User: The target is the co-chaperone DjlA N-terminal domain-containing protein from Sandaracinus amylolyticus.

Target sequence: MDFTQLNPQERLALAALVRTMLRLDRSYSSEESERLHAIAEELGDPEAFWEAIERAAQSVTNERELEAVTRGVTRPESRELMLDVLESVAAAEVESSAELKMLADLRALWNMPAPA

Starting nanobody, numbered sequentially along the chain: EVQLVESGGGLVQAGGSLRLSCAASGSIPRIGGSRWYRQAPGKQRELVASITSSGSTDYVDSVKGRFTISRDNAENTLYLQMNSLKPEDTAVYYCWDLILGDDIYIYWGQGTQVTVSS

A model of the two together, with the target as the first chain:
Amino acid sequence: MDFTQLNPQERLALAALVRTMLRLDRSYSSEESERLHAIAEELGDPEAFWEAIERAAQSVTNERELEAVTRGVTRPESRELMLDVLESVAAAEVESSAELKMLADLRALWNMPAPA
Amino acid sequence: EVQLVESGGGLVQAGGSLRLSCAASGSIPRIGGSRWYRQAPGKQRELVASITSSGSTDYVDSVKGRFTISRDNAENTLYLQMNSLKPEDTAVYYCWDLILGDDIYIYWGQGTQVTVSS
């Protein structure tokens, strides 16, 4: 499955989760910005990804709103794609305990097992 | 807060050149990438050129070899050098910046008109 198969609500959720994870790091390097651009390309529709980031910045501005869009992702294949993307974001540099906790909380919310 | 202001547009004859500028104002934490878009009357806005923070560039096929995107990081200014202009290049041109601060934001400029007469 790829990003082009996500519906608009799922794209919004992914964008909001990516933004949230990057806020936890707070140290934006040129490597991190290149990784973000690479992720947009790997997802197969960079323009749709950047539109989703823009929408998320406007409409998902607190923890309650983030939880709502995240709970709205109900398809297992969409949940798997999003976890793969987020793990790729987290793995690109020194992992923080906050990023690892975010991934664990998300797996718990979606009733998904820890990675092998 | 960041504001993007385009300049350098105007009326030019076909075959001519223009250089667009997009100045970012305010205290800019980091620009993670920049783009130029254009929108002709009655058409959807389209990506024209992009430049990443590392300087990697890409262009829509219709402008390759004619347009050059560049950025002056010391001045926080994005440029689009447009050569061999055609009437089909007539549009409002917008700059776009990915800003990496306390959060990730996308900012758009207000646009500058480019008119290419035959």

Reply: All structures and binding outcomes here are predictions from modeled complexes, not measurements.

User: What is your best estimate: does W96L/L100I/I104Y strengthen, weaken or preserve binding?

Reply: Weakens it greatly, by this estimate. In the parent sequence, binder W96 rests on target W50, and L100 on target Y28 and S33. Binder I104 touches target L22 and hydrogen-bonds through its backbone to R19. The variant cannot be placed reliably, so its contacts are unknown. Reshaping three hydrophobic side chains may spoil the fit, but none can be blamed alone.

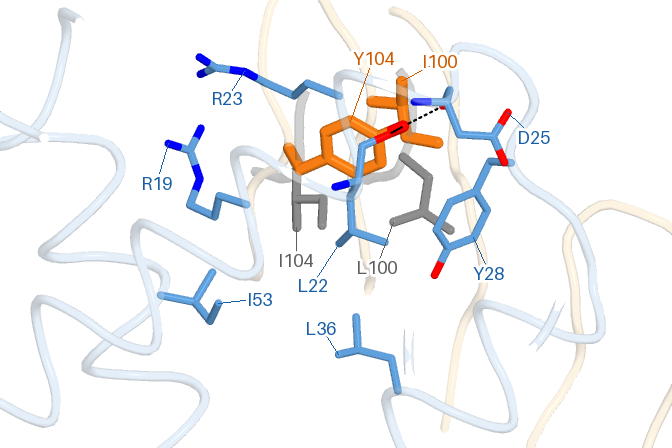
Binder I104Y and L100I near target R19, L22 and Y28, with old side chains gray, new ones orange and target residues blue. Dashes in these pictures mark polar contacts in a single prediction; the text follows the consensus of the predictions, so the two can differ.

User: Tell me whether G32N/L98I affects how the binder binds the target.

Reply: It seems to: predicted binding weakens sharply. The backbone of binder G32 hydrogen-bonds to target H37, while binder L98 lies against target H37 and W50. No dependable complex emerges after the changes. Adding a side chain and moving a branch point could both disturb the fit around that histidine.

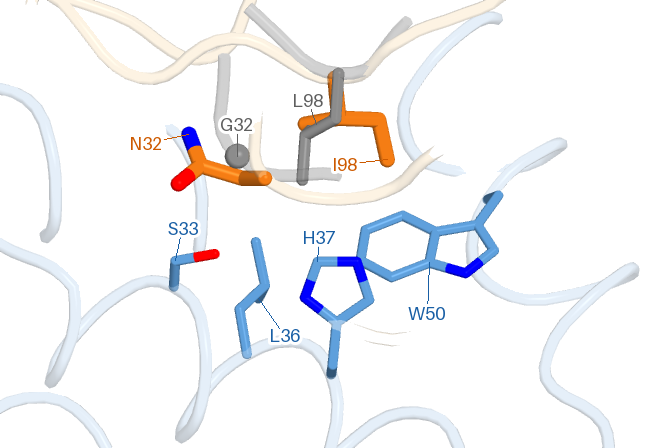
Binder G32N and L98I with target S33, L36, H37 and W50.

User: Does R30E/S56R improve the affinity of this binder?

Reply: Yes, predicted affinity improves, and this becomes the parent sequence. In CDR1, binder R30 leans on target Y28, whereas E30 only grazes target S30. Binder position 56, in CDR2, makes no lasting contact as serine or arginine. The contacts do not explain the gain.

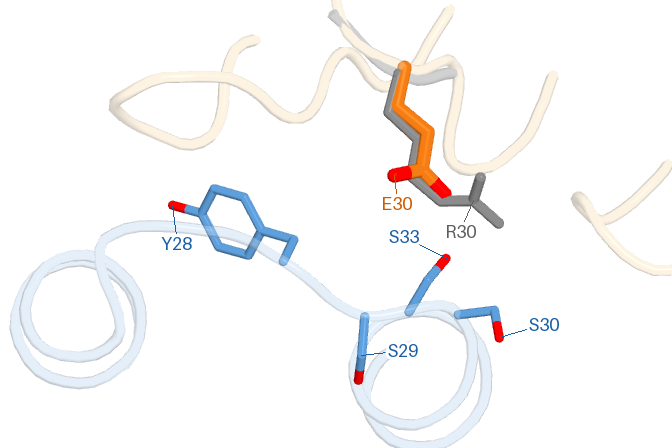
Binder R30E beside target Y28, S29, S30 and S33.

User: Would you expect S53D to strengthen, weaken or preserve binding?

Reply: Preserve it, by this estimate. Binder S53 in CDR2 only brushes target S33 and E34. Aspartate hydrogen-bonds to S33 but brings its negative charge close to E34, so the two effects may cancel. The parent sequence keeps serine.

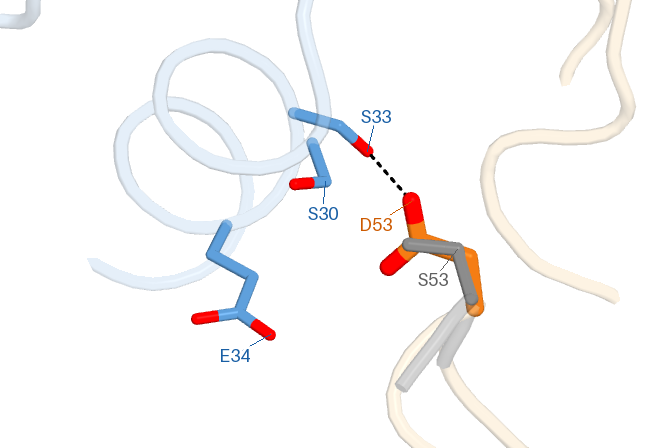
Binder S53D with target S30, S33 and E34.

User: Tell me whether G32D/L100V affects binding.

Reply: It seems to: modeled binding weakens. Binder D32 keeps the backbone bond to target H37 and adds hydrogen bonds to Y28 and S33. Binder V100 still touches target Y28 and also reaches L36. Despite some extra packing elsewhere, binder R35 and Y37 lose their salt bridge and hydrogen bond to target E47, and binder T52 loses its bond to target E34. Those losses may outweigh the gains.

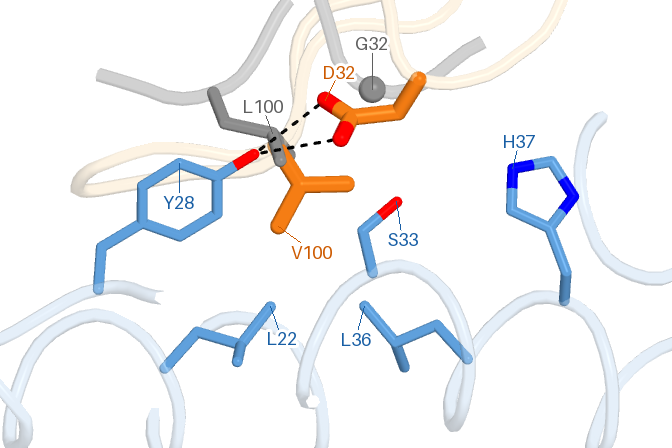
Binder G32D and L100V among target Y28, S33, L36 and H37.

User: Does G32D alone improve affinity?

Reply: No, predicted affinity drops. The aspartate adds a hydrogen bond to target S33 and retains the backbone bond to H37, yet the same three links to target E47 and E34 disappear. L100V is therefore not needed for those losses. In this background, D32 may shift how the nanobody sits.

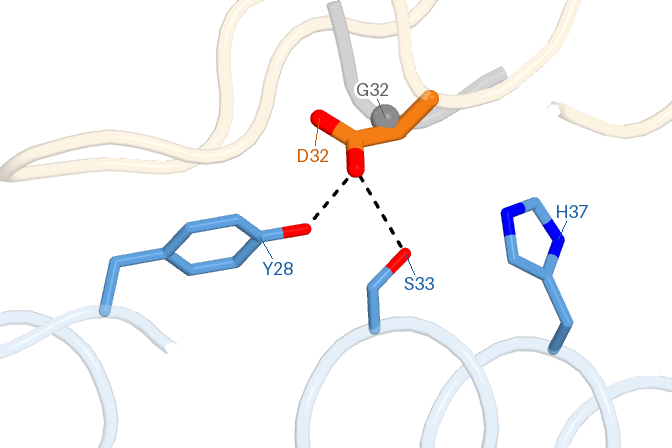
Binder G32D beside target Y28, S33 and H37.

User: What is your estimate for L100A/I104S/I106L: stronger, weaker or unchanged binding?

Reply: Much weaker, by this estimate. These CDR3 residues cover a largely hydrophobic surface: L100 meets target Y28, I104 meets target L22 and Y28, and I106 meets target W50, I53 and E54. The variant has no trustworthy placement. Alanine and serine plausibly leave too little nonpolar bulk, though the altered branching at 106 could also matter.

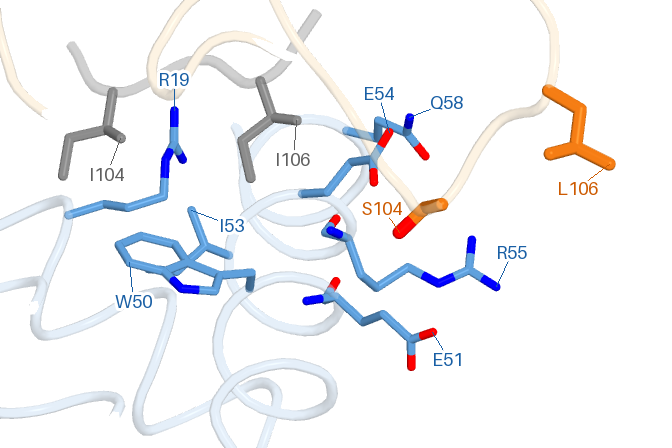
Binder I104S and I106L, overlaid on the parent's pose, near target R19, W50, I53 and E54.

User: Tell me whether E30R/G32D/D103T affects binding.

Reply: It seems to: predicted binding improves, and all three changes enter the parent sequence. Binder D103 forms salt bridges with target R19 and R23. T103 instead lies against both and hydrogen-bonds to the R19 backbone, while binder D102 takes over the bridge to R23.

The restored binder R30 skims target Y28 and S29, and binder D32 bonds to target S33 and H37, although binder T52 and S54 lose their bonds to target E34. Since G32D alone is unfavorable, the gain probably depends on its companions, whose effects are not separated.

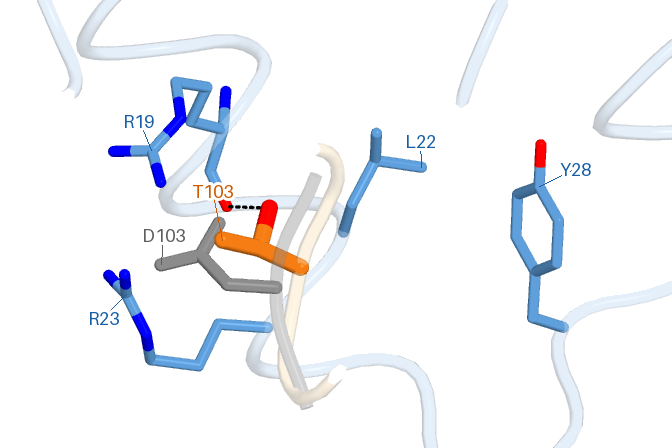
Binder D103T with target R19, L22, R23 and Y28.

User: Could you tell me whether Y105L improves affinity?

Reply: No, computed affinity drops. Binder Y105 makes only glancing contact with target R19, R23 and A57. Leucine still grazes R19 and A57, and binder R30 gains a bond to the backbone of target S29. These small differences do not account for the decline.

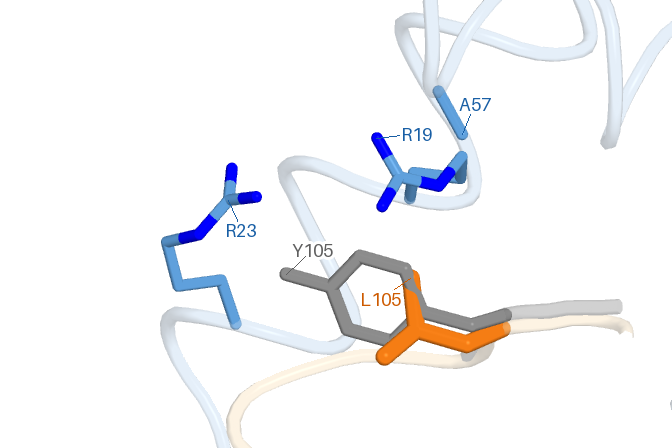
Binder Y105L near target R19, R23 and A57.

User: Does D32E/I104G strengthen, weaken or preserve binding, by your estimate?

Reply: Weakens it severely, by this estimate. Binder D32 bonds to target S33 and H37, and binder I104 nestles against target L22, L36 and I53. The new design finds no convincing arrangement. Glycine removes that hydrophobic side chain and loosens the loop, a plausible cause, but the longer acid at 32 may contribute.

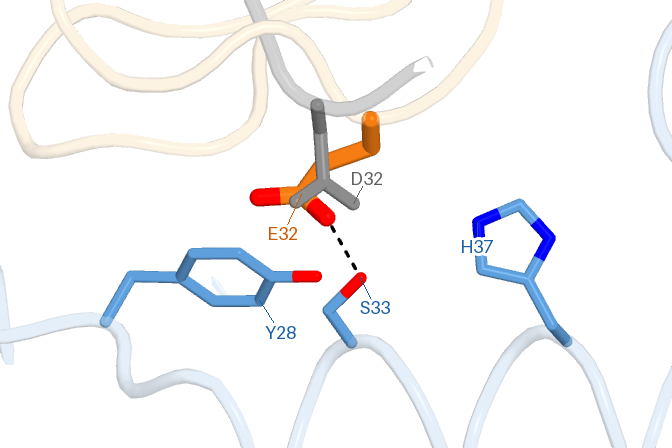
Binder D32E beside target Y28, S33 and H37.

User: Tell me whether D32Y affects binding.

Reply: It seems to: modeled binding improves, and Y32 joins the parent sequence. Where aspartate bonds to target S33 and H37, tyrosine holds both through backbone hydrogen bonds, lies along target E32, S33 and L36, and hydrogen-bonds to E32. Binder T52 regains its bond to target E34, and binder S53 gains one to target S33. A neutral ring likely suits this acidic helix better than a carboxylate, covering more surface without charge repulsion.

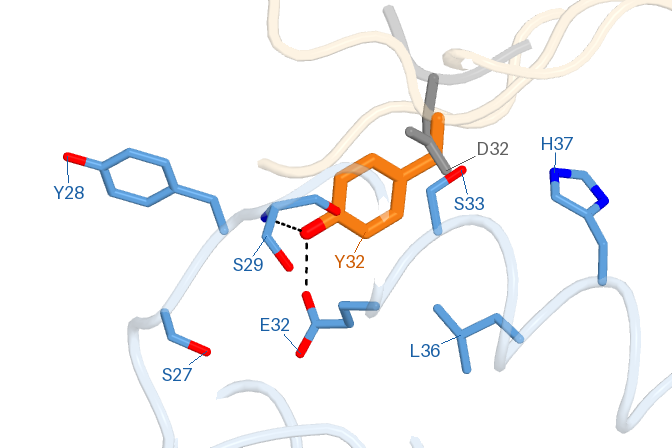
Binder D32Y among target Y28, E32, S33, L36 and H37.

User: Does Y105G improve affinity?

Reply: No, predicted affinity drops steeply. Although binder Y105 only brushes target R19, R23 and A57, the glycine variant yields no reliable complex. Together with the leucine result, this suggests that the tyrosine supports the shape of CDR3, a role its target contacts would not reveal.

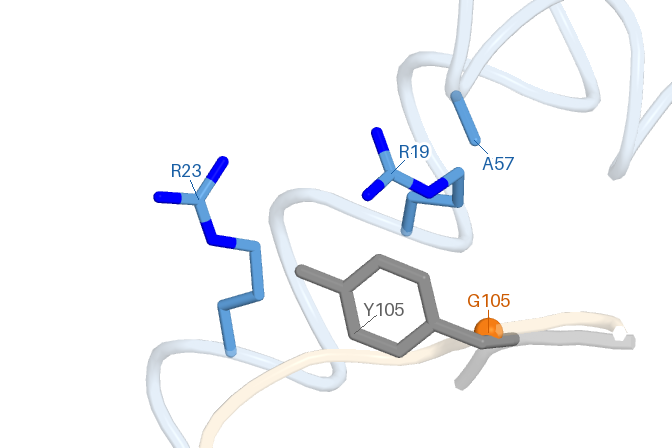
Binder Y105G near target R19, R23 and A57.

User: Would Y32F/T52S strengthen, weaken or preserve binding?

Reply: Weaken it greatly, by this estimate. Binder F32 retains the backbone bonds and the packing against target S33 and L36 but, lacking the hydroxyl, loses target E32. Binder S52 still bonds to target E34 but lacks threonine's packing against E34 and H37, and binder S54 also stops packing against E34. Each change removes just one small group, and their shares of the loss are unknown.

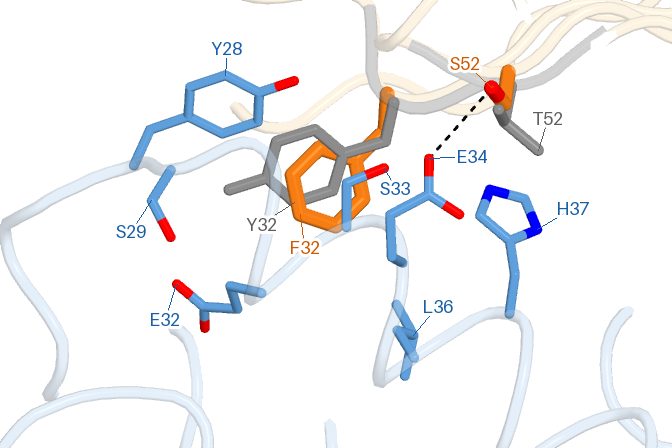
Binder Y32F and T52S with target E32, S33, E34, L36 and H37.

User: Tell me whether S53T/L98T/D102Y affects binding.

Reply: It seems to: predicted binding is far weaker. In the parent sequence, S53 bonds to target S33, L98 rests on target W50, and D102 pairs with target R23. The variant cannot be positioned with confidence. A smaller, polar residue beside the tryptophan and the loss of a charge pair are both possible causes.

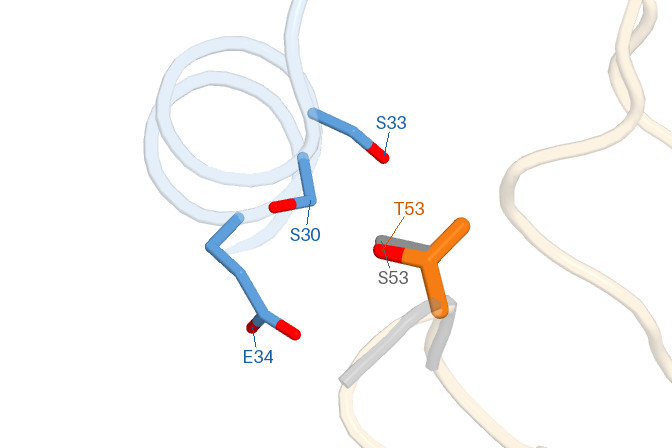
Binder S53T near target S30, S33 and E34.

User: Could you tell me whether Y32L/D102Y/I106V improves affinity?

Reply: No, computed affinity drops sharply. Binder L32 keeps the backbone bonds but packs against target Y28 instead of E32, S33 and L36. Binder Y102 replaces the salt bridge to target R23 with a hydrogen bond and packing. Binder V106 retains target E54 but no longer reaches W50 or I53. Losses at three sites may add up.

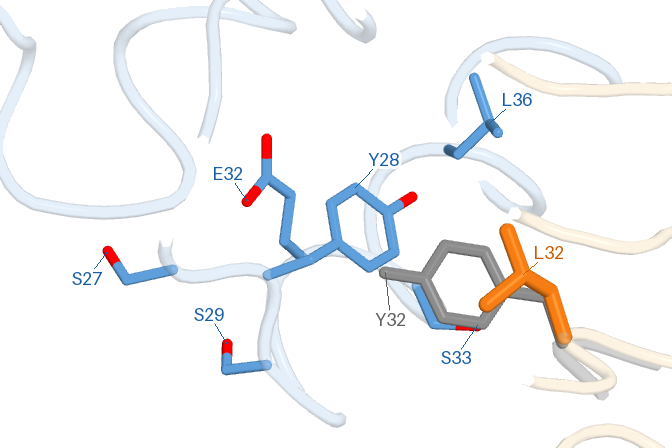
Binder Y32L among target Y28, E32, S33 and L36.

User: What is your best estimate: does Y32I strengthen, weaken or preserve binding?

Reply: Preserves it, by this estimate, and the parent sequence keeps tyrosine. Isoleucine still touches target S33 and keeps the backbone bond to H37, but gives up target E32 and L36. Binder S53 also loses its bond to target S33. The tyrosine's hydrogen bond thus appears dispensable, which casts some suspicion on T52S in the earlier pair without isolating it.

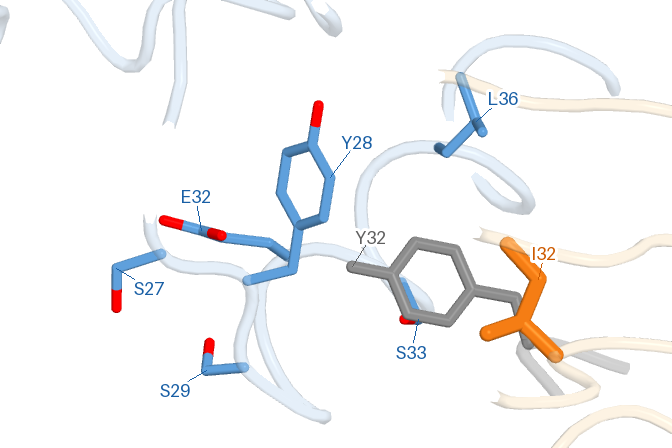
Binder Y32I among target Y28, E32, S33 and L36.

User: Tell me whether R35S/D102G/I106V affects binding.

Reply: It seems to: modeled binding weakens drastically. Binder R35 and D102 form salt bridges with target E47 and R23, respectively, and binder I106 lies against target W50, I53 and E54. No credible complex shows the new contacts, but serine and glycine cannot form those bridges and valine has less reach, so all three may contribute.

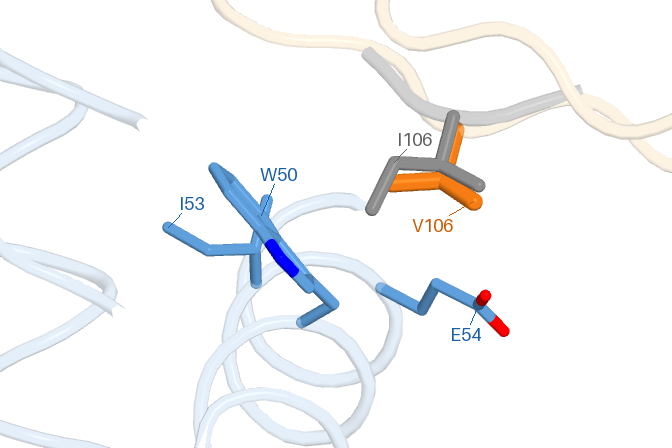
Binder I106V, overlaid on the parent's pose, with target W50, I53 and E54.

User: Does D102Y/T103W/I104E improve affinity?

Reply: No, predicted affinity falls a long way. In the parent sequence, this CDR3 stretch engages target R19 and R23, with I104 also against target L22 and I53. The variant's placement is uncertain. Two bulky rings may crowd the arginines, and glutamate would bring a charge to a nonpolar patch.

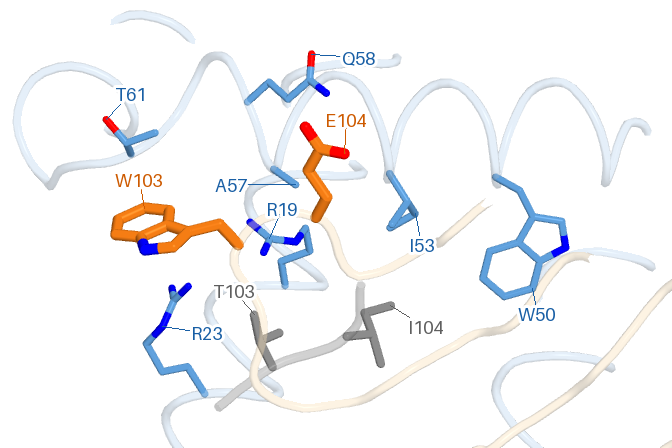
Binder T103W and I104E, overlaid on the parent's pose, near target R19, R23, W50 and I53.

User: Which design is best overall, and what does this target want from a binder?

Reply: The best carries G32Y/S56R/D103T relative to the start and is predicted to bind far better: EVQLVESGGGLVQAGGSLRLSCAASGSIPRIYGSRWYRQAPGKQRELVASITSSGRTDYVDSVKGRFTISRDNAENTLYLQMNSLKPEDTAVYYCWDLILGDTIYIYWGQGTQVTVSS

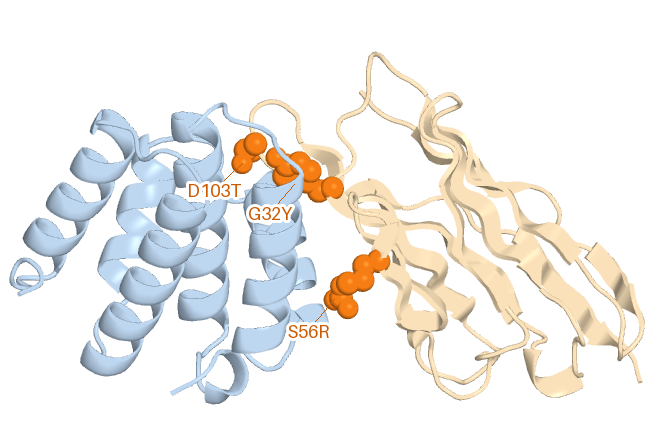
The whole final complex, with the target pale blue, the binder pale orange and side chains that differ from the start as orange spheres.

Its interface is modeled with confidence. The predictions favor a hydrophobic CDR3, with W96 and L98 on target W50, L100 on target Y28, I104 on target L22 and I53, and I106 on target W50 and I53. Designs that shrink these residues or make them polar fare poorly, though always with several changes at once.

Around that core, they favor complementary polar groups: binder R35 and Y37 for target E47, D102 for target R23, T103 for target R19, T52 and S54 for target E34, and W108 for target E54. At binder position 32, tyrosine or isoleucine serves best, and aspartate is better avoided. Binder R56 is carried along without a demonstrated role.

Finally, the predictions favor keeping binder Y105. It hardly contacts the target, yet replacing it with leucine lowers expected affinity, and glycine lowers it greatly.